The target was a GCN5-related N-acetyltransferase from Nostocaceae. Its binding site combined aromatic and charged residues on helices with a stretch of sheet and the surrounding loops. The binder was an 81-residue miniprotein that met this surface with two helices. All structures and binding effects described here were computed, and none was measured.

Target sequence: MIIREANLDDTSAIAKVHIEAWRTTYQKIMPDEFLANLSYEEREQRWVKILSNQADDAFTYVVEDEIGQIVGFASGGKERNSDRLNSGEVYAIYILKHYQGQGLGSRLISTIAARLYQFGMVSMLVWVLADNPACRFYQRLGGERVEQKQEEIGGVQLIEVAYFWQDIAVLLVV

Starting binder: SEAERQAERERLQREIARVRAQINQLFEEYLNIEDDLKFNGGSDPEKKAQAKAQLADIFRQYPELKAELDELQRQLAEVNR

This is the structural model for those sequences.
């Protein structure tokens, strides 16, 4: 398994991973037929625009297996909604279900943290749905739950929580 | 009459399809707004305010459409009895 920076040749594969992530995230919240009909072509074109217009302090990494298949990705950059100086954020992190539980999440988080550190960032935040199993993963990595926001979609309340690392150096040893 | 029941069934089916399409448009709009905030302009205060207003409008509309859909589906089930 190799973690490397994404390029425009990866957009089709990233789009597939992203759509699978949306299907998992929004199952039982959005209609099954709506999620099943999400367009891979539209998502690919969106990723072409994302990677082409990425800010200098934002970045995207992919996880590539031994045969070149993209099985996960993560994006990060400057914290978007913050009073915090020199703080970063994981914007998205997704790994295909079959490849979960193999330490790839920790490696992607460590890669993001290292890149944020190179930009001069000292802290990092990630938003996650409160009932997502990833909450336990962030806690085990030393993340502190610091904020919460609540929305209602699909007749279901969506509670999002923020996990925060005050010192991302703790993540650089993974 | 059976002709009246069939006409009502068809009317309800058209209304259900209309409301489902409106709900799908709201979900598509939600996903597009979240995507834009993540990757294109999360630090621009005016874009954030616009996105917040759009999300608030989606959250206001969805319960009304869901309630309308549930009622139409209840009426269709009654016609099919």
């Amino acid at each position: 398994m190799i973690i490397r920076e994404a390029n425009l040749d990866d957009t089709s594969a990233i789009a597939k991973v992203h759509i699978e992530a949306w299907r998992t995230t929004y199952q039982k919240i959005m209609p099954d037929e709506f999620l099943a009909n999400l367009s891979y072509e539209e998502r690919e074109q969106r990723w072409v625009k994302i990677l082409s217009n990425q800010a200098d302090d934002a970045f995207t990494y992919v996880v590539e297996d031994e045969i070149g298949q993209i099985v996960g990705f993560a994006s990060g950059g400057k914290e978007r909604n913050s009073d915090r100086l020199n703080s970063g954020e994981v914007y998205a992190i997704y790994i295909l279900k079959h490849y979960q539980g193999q330490g790839l999440g920790s490696r992607l988080i460590s890669t993001i943290a290292a890149r944020l550190y190179q930009f001069g960032m000292v802290s990092m935040l990630v938003w996650v749905l409160a009932d997502n199993p990833a909450c336990r993963f962030y806690q085990r990595l030393g993340g502190e739950r610091v904020e919460q926001k609540q929305e209602e979609i699909g007749g279901v309340q969506l509670i999002e929580v923020a996990y925060f690392w005050q010192d991302i150096a703790v993540l650089l040893v993974v | 009459s059976e002709a009246e029941r069939q006409a009502e069934r068809e009317r309800l089916q058209r209304e259900i399809a209309r409301v489902r399409a409106q709900i799908n448009q709201l979900f598509e709009e939600y996903l597009n707004i979240e995507d834009d905030l993540k990757f294109n302009g999360g630090s621009d205060p005016e874009k954030k305010a616009q996105a917040k207003a759009q999300l608030a409008d989606i959250f206001r509309q969805y319960p009304e459409l869901k309630a309308e859909l549930d009622e139409l589906q209840r009426q269709l089930a009654e016609v099919n009895r």

At the start, the binder's first helix laid F27, Y30 and L31 against a hydrophobic patch formed by target W22, Y26, M30, P31 and F34. Further along, binder D35 and D36 paired with target arginines, and F39 reached target W47, I50 and A92. The second helix touched the target at N81 and around I153. Each round was compared with the parent sequence, meaning the best design up to that point, and all mutations were in the binder.

Round 1 tested F27M/L31R on the first helix. F27 had rested against target M30, P31, F34 and I153, and L31 against target W22, Y26, M30 and F34. Of the parent sequence and this variant, the parent was predicted to be the better binder by far. The variant could not be placed reliably on the target. Burying a charged arginine among aromatic rings was a plausible cause, though the methionine may have contributed.

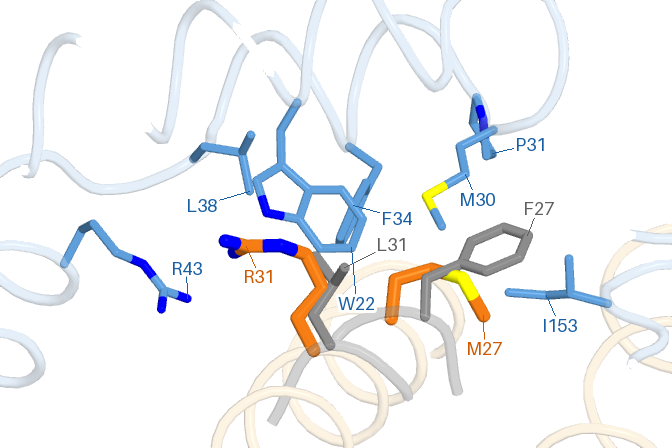
L31R and F27M near target W22, M30, P31 and F34, with old side chains in gray, new ones in orange and target residues in blue. These views use one predicted model apiece and draw its polar contacts as dashes; only those that persist from model to model count as bonds in the text.

Round 2, F27I/D35E, changed the same phenylalanine along with D35, which had formed salt bridges to target R43 and R46. The variant probably bound much less strongly, according to the prediction. No dependable structure emerged, so contacts could not show whether the branched isoleucine, the longer acid or both were responsible.

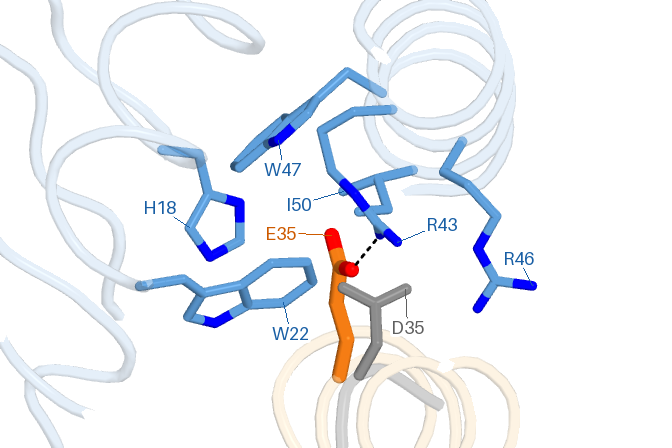
D35E beside target H18, W22, R43 and R46.

Round 3, L31F/F39Y, enlarged both the leucine in the hydrophobic patch and the ring lying against target W47, I50 and A92. As a result, predicted affinity decreased. F31 kept the target's aromatic residues but lost M30, and binder Y30 came away from target Y26 and M30. Y39 hydrogen-bonded to target S75 and touched Y91, but left W47 and A92. Despite gains elsewhere, the larger side chains may have disturbed a close fit.

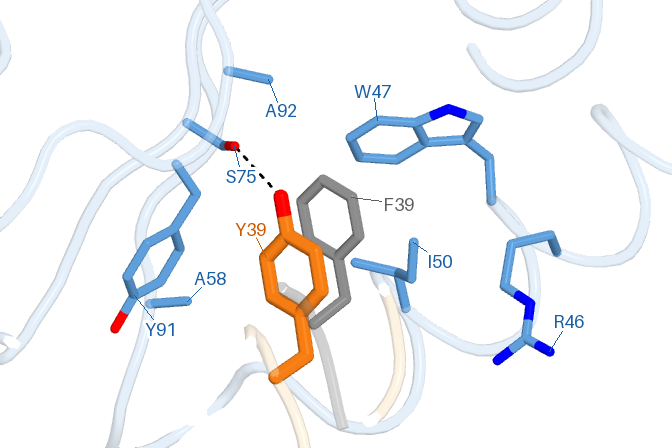
F39Y among target W47, I50, S75, Y91 and A92.

Round 4 introduced F27V/E28W. Both original residues had touched target F34, and E28 also sat near the like charge of target E42. The model expected binding to fall sharply, and it found no convincing arrangement of the complex. Any relief from repulsion may have been outweighed by the short reach of valine or the bulk of tryptophan.

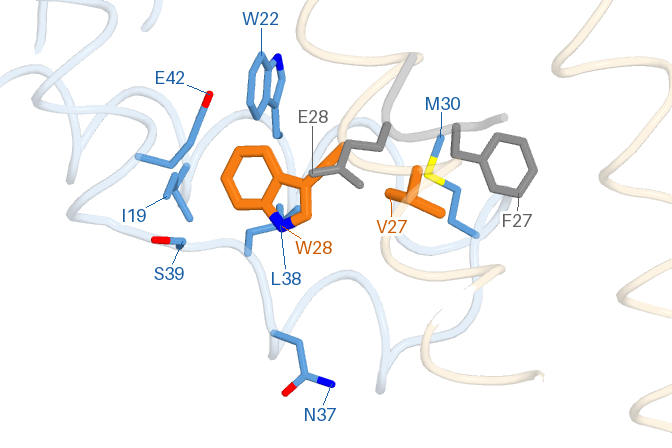
F27V and E28W with target W22, M30, L38 and E42.

Round 5 tried K38V/F39Y. K38 had made a backbone hydrogen bond to target R80, while F39 occupied the pocket by target W47 and A92. For this variant, the computed association was disfavored relative to the parent sequence. V38 kept the backbone bond and added contact with target Y91, and Y39 exchanged target A92 for S75. Tyrosine had again lost A92, suggesting that its hydroxyl shifted the ring, although it was never tested alone.

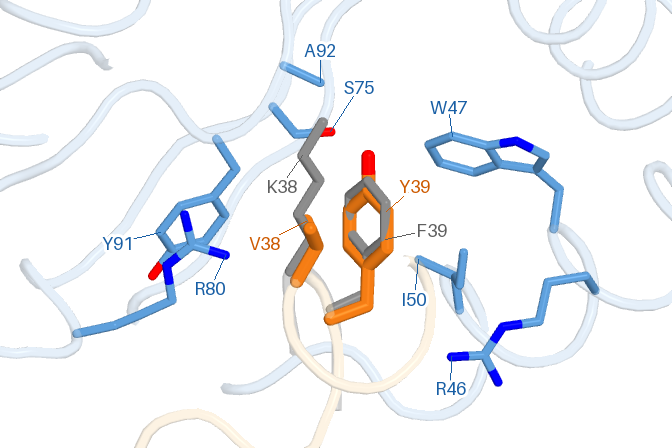
F39Y and K38V near target W47, S75, R80, Y91 and A92.

In round 6, D36F/F39S replaced the aspartate paired with target R46 and the phenylalanine in that same pocket. Between variant and parent sequence, the prediction strongly preferred the parent. The variant's position on the target was uncertain. Serine presumably left the pocket unfilled, and phenylalanine could not preserve the salt bridge.

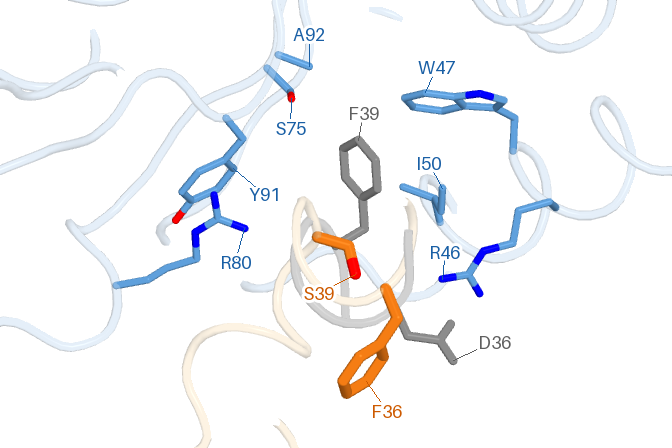
F39S and D36F with target R46, W47, I50 and Y91.

Round 7 brought N24Y/N40L, at opposite ends of the first helix's binding face. N24 had lain against target F34, and N40 had only grazed target R46. The modelled variant probably bound more strongly, and it became the parent sequence. Y24 covered target P31 and F34 and hydrogen-bonded to E33, while L40 settled on target K49 and I50. Binder N32 also engaged target R43 and R46. Replacing small polar residues seemed to extend the buried surface at both edges, though the two contributions could not be separated.

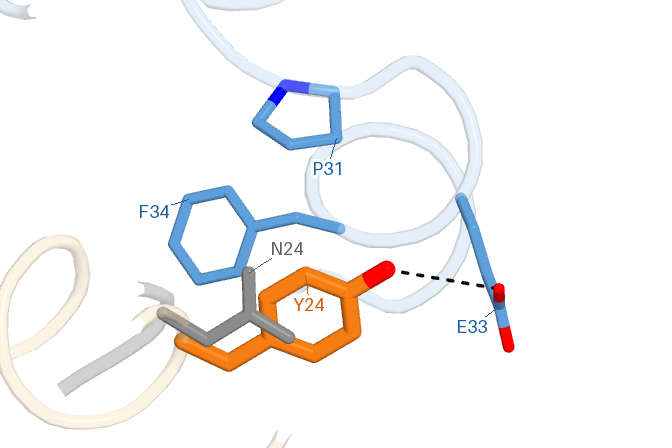
N24Y beside target P31, E33 and F34.

Round 8 tested D35I/Y62N. D35 now touched target W22 and paired with R43, and Y62, on the second helix, lay over target G154. With these mutations, computed affinity decreased steeply. I35 contacted target H18 and W22 but offered no salt bridge, and N62 scarcely reached the target loop. Binder Y30 again lost target Y26 and M30. The isoleucine's modest packing apparently could not make up for these losses.

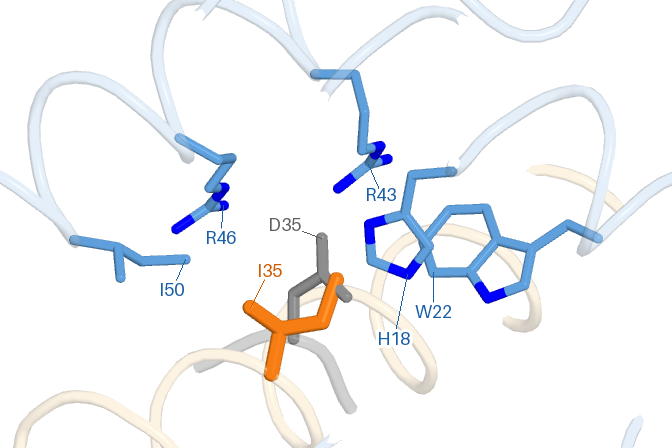
D35I among target H18, W22, R43 and R46.

Round 9, L31K/D35G, altered two neighbors of target W22: the leucine in the hydrophobic patch and the aspartate paired with target R43. Binding was expected to fall a long way, and the complex had no well-defined geometry. As in round 1, a positive charge had been put at a nonpolar position. Glycine also removed a side chain and tends to destabilize helices, so either mutation could have been costly.

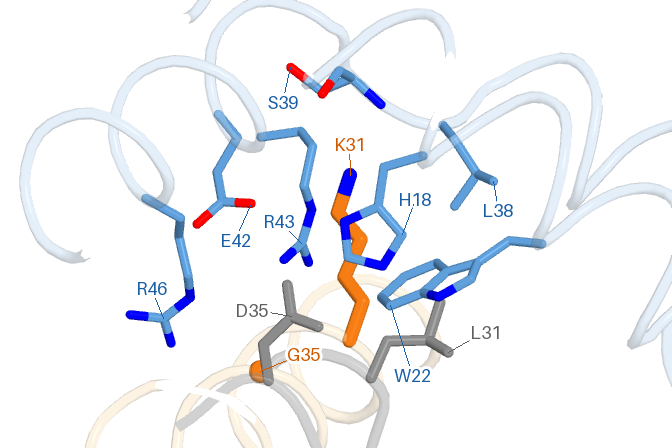
L31K and D35G near target H18, W22, E42 and R43.

Round 10 made Y24F/F27L. Y24 had contacted target P31 and F34 and hydrogen-bonded to E33, while F27 sat on target M30, P31 and F34. The predicted association was favored over that of the parent sequence, and both mutations were carried forward. F24 lost the hydrogen bond but lay against target P31, E33 and F34, and binder R20 formed a salt bridge with target E33. L27 kept its predecessor's partners, so this position did not require a ring. Leucine suits a helix better than the beta-branched isoleucine and valine tried earlier, but those, like methionine, had come with other mutations that clouded the comparison.

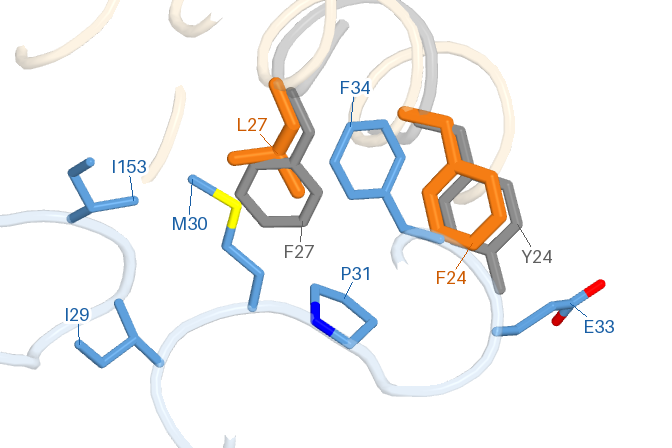
F27L and Y24F against target M30, P31, E33 and F34.

Round 11, F24Y/E34R, restored the hydroxyl beside target P31, E33 and F34 and reversed the charge of binder E34, which had no persistent partner. Neither the variant nor the parent sequence was predicted to be the clearly better binder, so the parent stayed. R34 made salt bridges with target E151 and E160. Y24 regained its bond to target E33 as binder R20 lost its own. That looked like an even trade, and the new ion pairs may have only repaid the cost of shedding water.

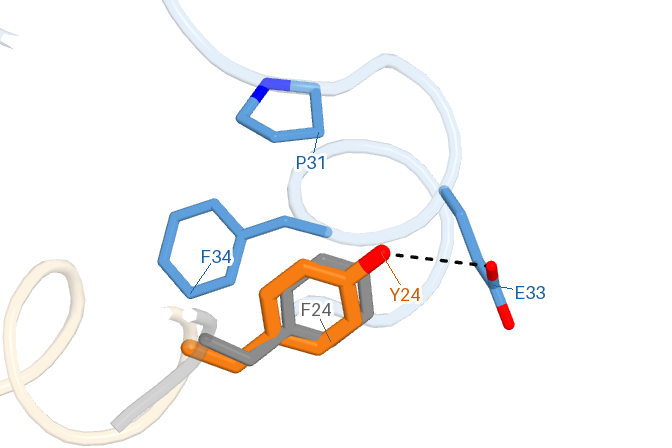
F24Y next to target P31, E33 and F34.

Round 12 tried E34R/Y62L, pairing the same charge reversal with replacement of the tyrosine that lay on target I153 and G154. In the model, the variant probably bound about as strongly, and it was not kept. R34 hydrogen-bonded to target Y26 and paired with E160, whereas L62 only brushed the loop. Either the tyrosine contributed little, or the new polar contacts offset its loss.

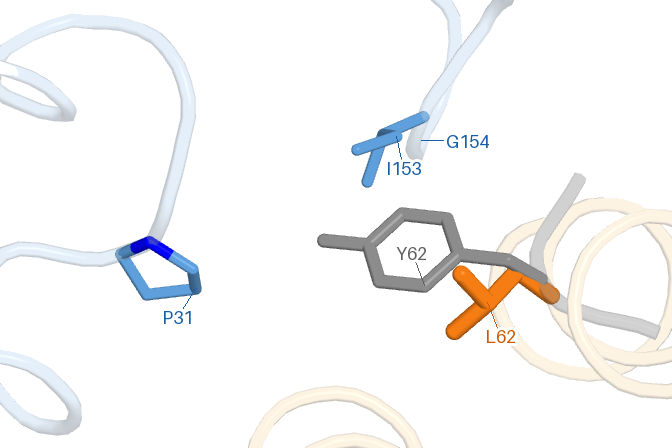
Y62L near target P31, I153 and G154.

Round 13, F24V/Y62L, removed that tyrosine again, together with the ring spanning target P31, E33 and F34. In consequence, predicted affinity decreased greatly. V24 reached only target F34, L62 had no lasting contact, and the bridge from binder R20 to target E33 disappeared. Since Y62L had been tolerated in round 12, the lost ring at position 24 was the likelier cause, unless E34R had masked a penalty there.

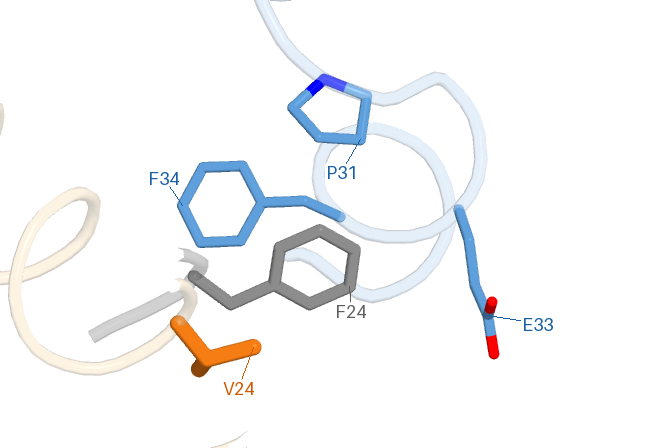
F24V with target P31, E33 and F34.

Round 14 introduced L37D/K38L. L37 had lightly touched target R80, and K38 had made its backbone hydrogen bond to that arginine while leaning on target Y91. The model expected binding to fall. D37 gained a salt bridge to target R80 and L38 retained target Y91, but the backbone bond was gone, and binder E34 sat close to the like-charged target E151. The new ion pair may have come at the price of a less suitable local geometry.

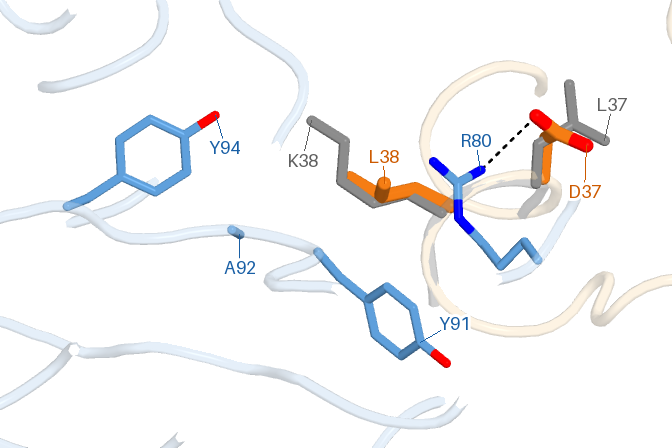
K38L and L37D beside target R80, Y91, A92 and Y94.

Round 15 tested D35M/F59L. D35 had contacted target W22 and R43, and F59, on the second helix, had rested on target E151 and I153. For this binder, the computed association was favored over the parent sequence, which it replaced. M35 nestled among target H18, W22, R43, R46 and W47, and L59 kept the phenylalanine's partners. Binder E28 took over the salt bridge to target R43, D36 gained one to target K49, and L40 reached target N53. Long, flexible methionine seemed to suit a recess lined by rings and arginine stems, reaching further than isoleucine had, though F59L may have shared in the gain.

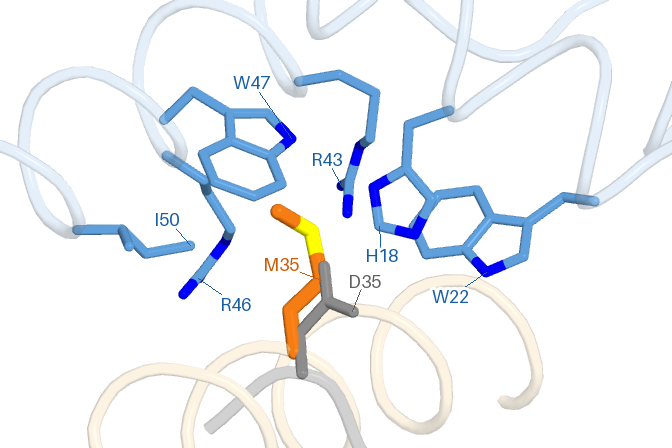
D35M among target H18, W22, R43, R46 and W47.

Round 16 made I23T/L31F. I23 had only skimmed target P31, while L31 sat against target W22, Y26 and F34. Of the two designs, the parent sequence was predicted to be much the better binder. T23 made no steady contact, and F31 exchanged target Y26 for M30. Binder E28 and N32 both lost their bonds to target R43, and Y30 lost target M30. As in round 3, the bulkier ring may have displaced its neighbors, although threonine could also have weakened the helix.

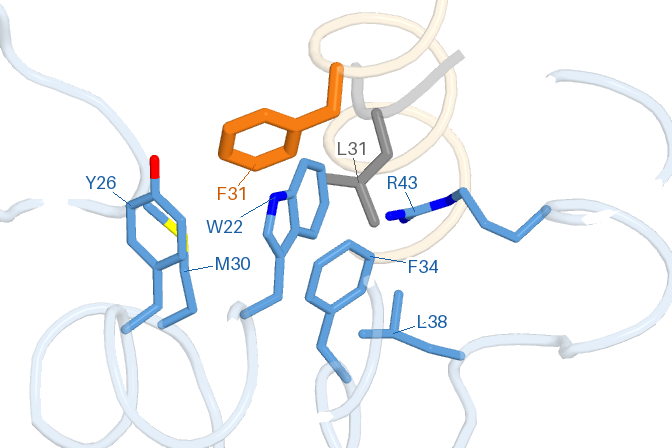
L31F with target W22, Y26, M30, F34 and R43.

The best design overall came from round 15 and carried N24F/F27L/D35M/N40L/F59L relative to the start. It was predicted to bind far better than the starting design, with a confidently modelled interface.

Final binder: SEAERQAERERLQREIARVRAQIFQLLEEYLNIEMDLKFLGGSDPEKKAQAKAQLADILRQYPELKAELDELQRQLAEVNR

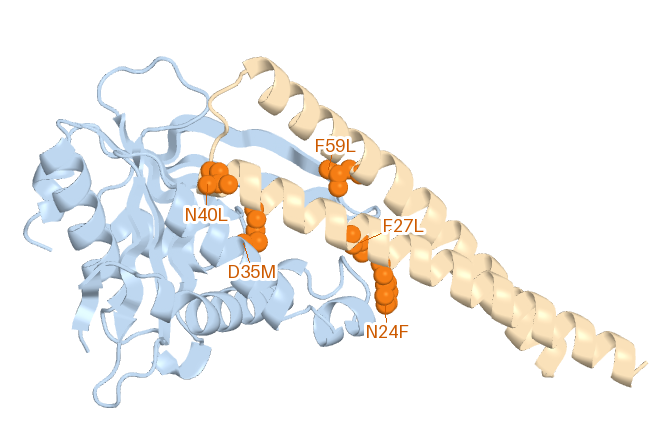
The whole final complex, with the target in pale blue, the binder in pale orange and side chains that differ from the start as orange spheres.

For this target, the predictions favored a long hydrophobic stripe on the binder's first helix, with side chains matched in shape to each part of the site. That meant an aromatic ring at 24 over target P31 and F34, leucines at 27 and 31 with Y30 on the hydrophobic patch, methionine at 35 between target W22 and W47, phenylalanine at 39 by target W47 and A92, and leucine at 40 on target K49 and I50. Polar residues bordered the stripe: binder R20 met target E33, binder E28, N32 and D36 engaged the target's R43, R46 and K49 cluster, and binder K38 kept a backbone bond to target R80. On the second helix, leucine sufficed at 59, with Y62 covering target I153 and G154.

The predictions disfavored variants with a positive charge or a ring at 31, valine at 24, beta-branched residues at 27, glutamate, isoleucine or glycine at 35, and tyrosine or serine at 39. Variants adding salt bridges from 34 or 37 showed no predicted gain. Because the mutations always came in pairs, each of these single-position preferences remained an inference.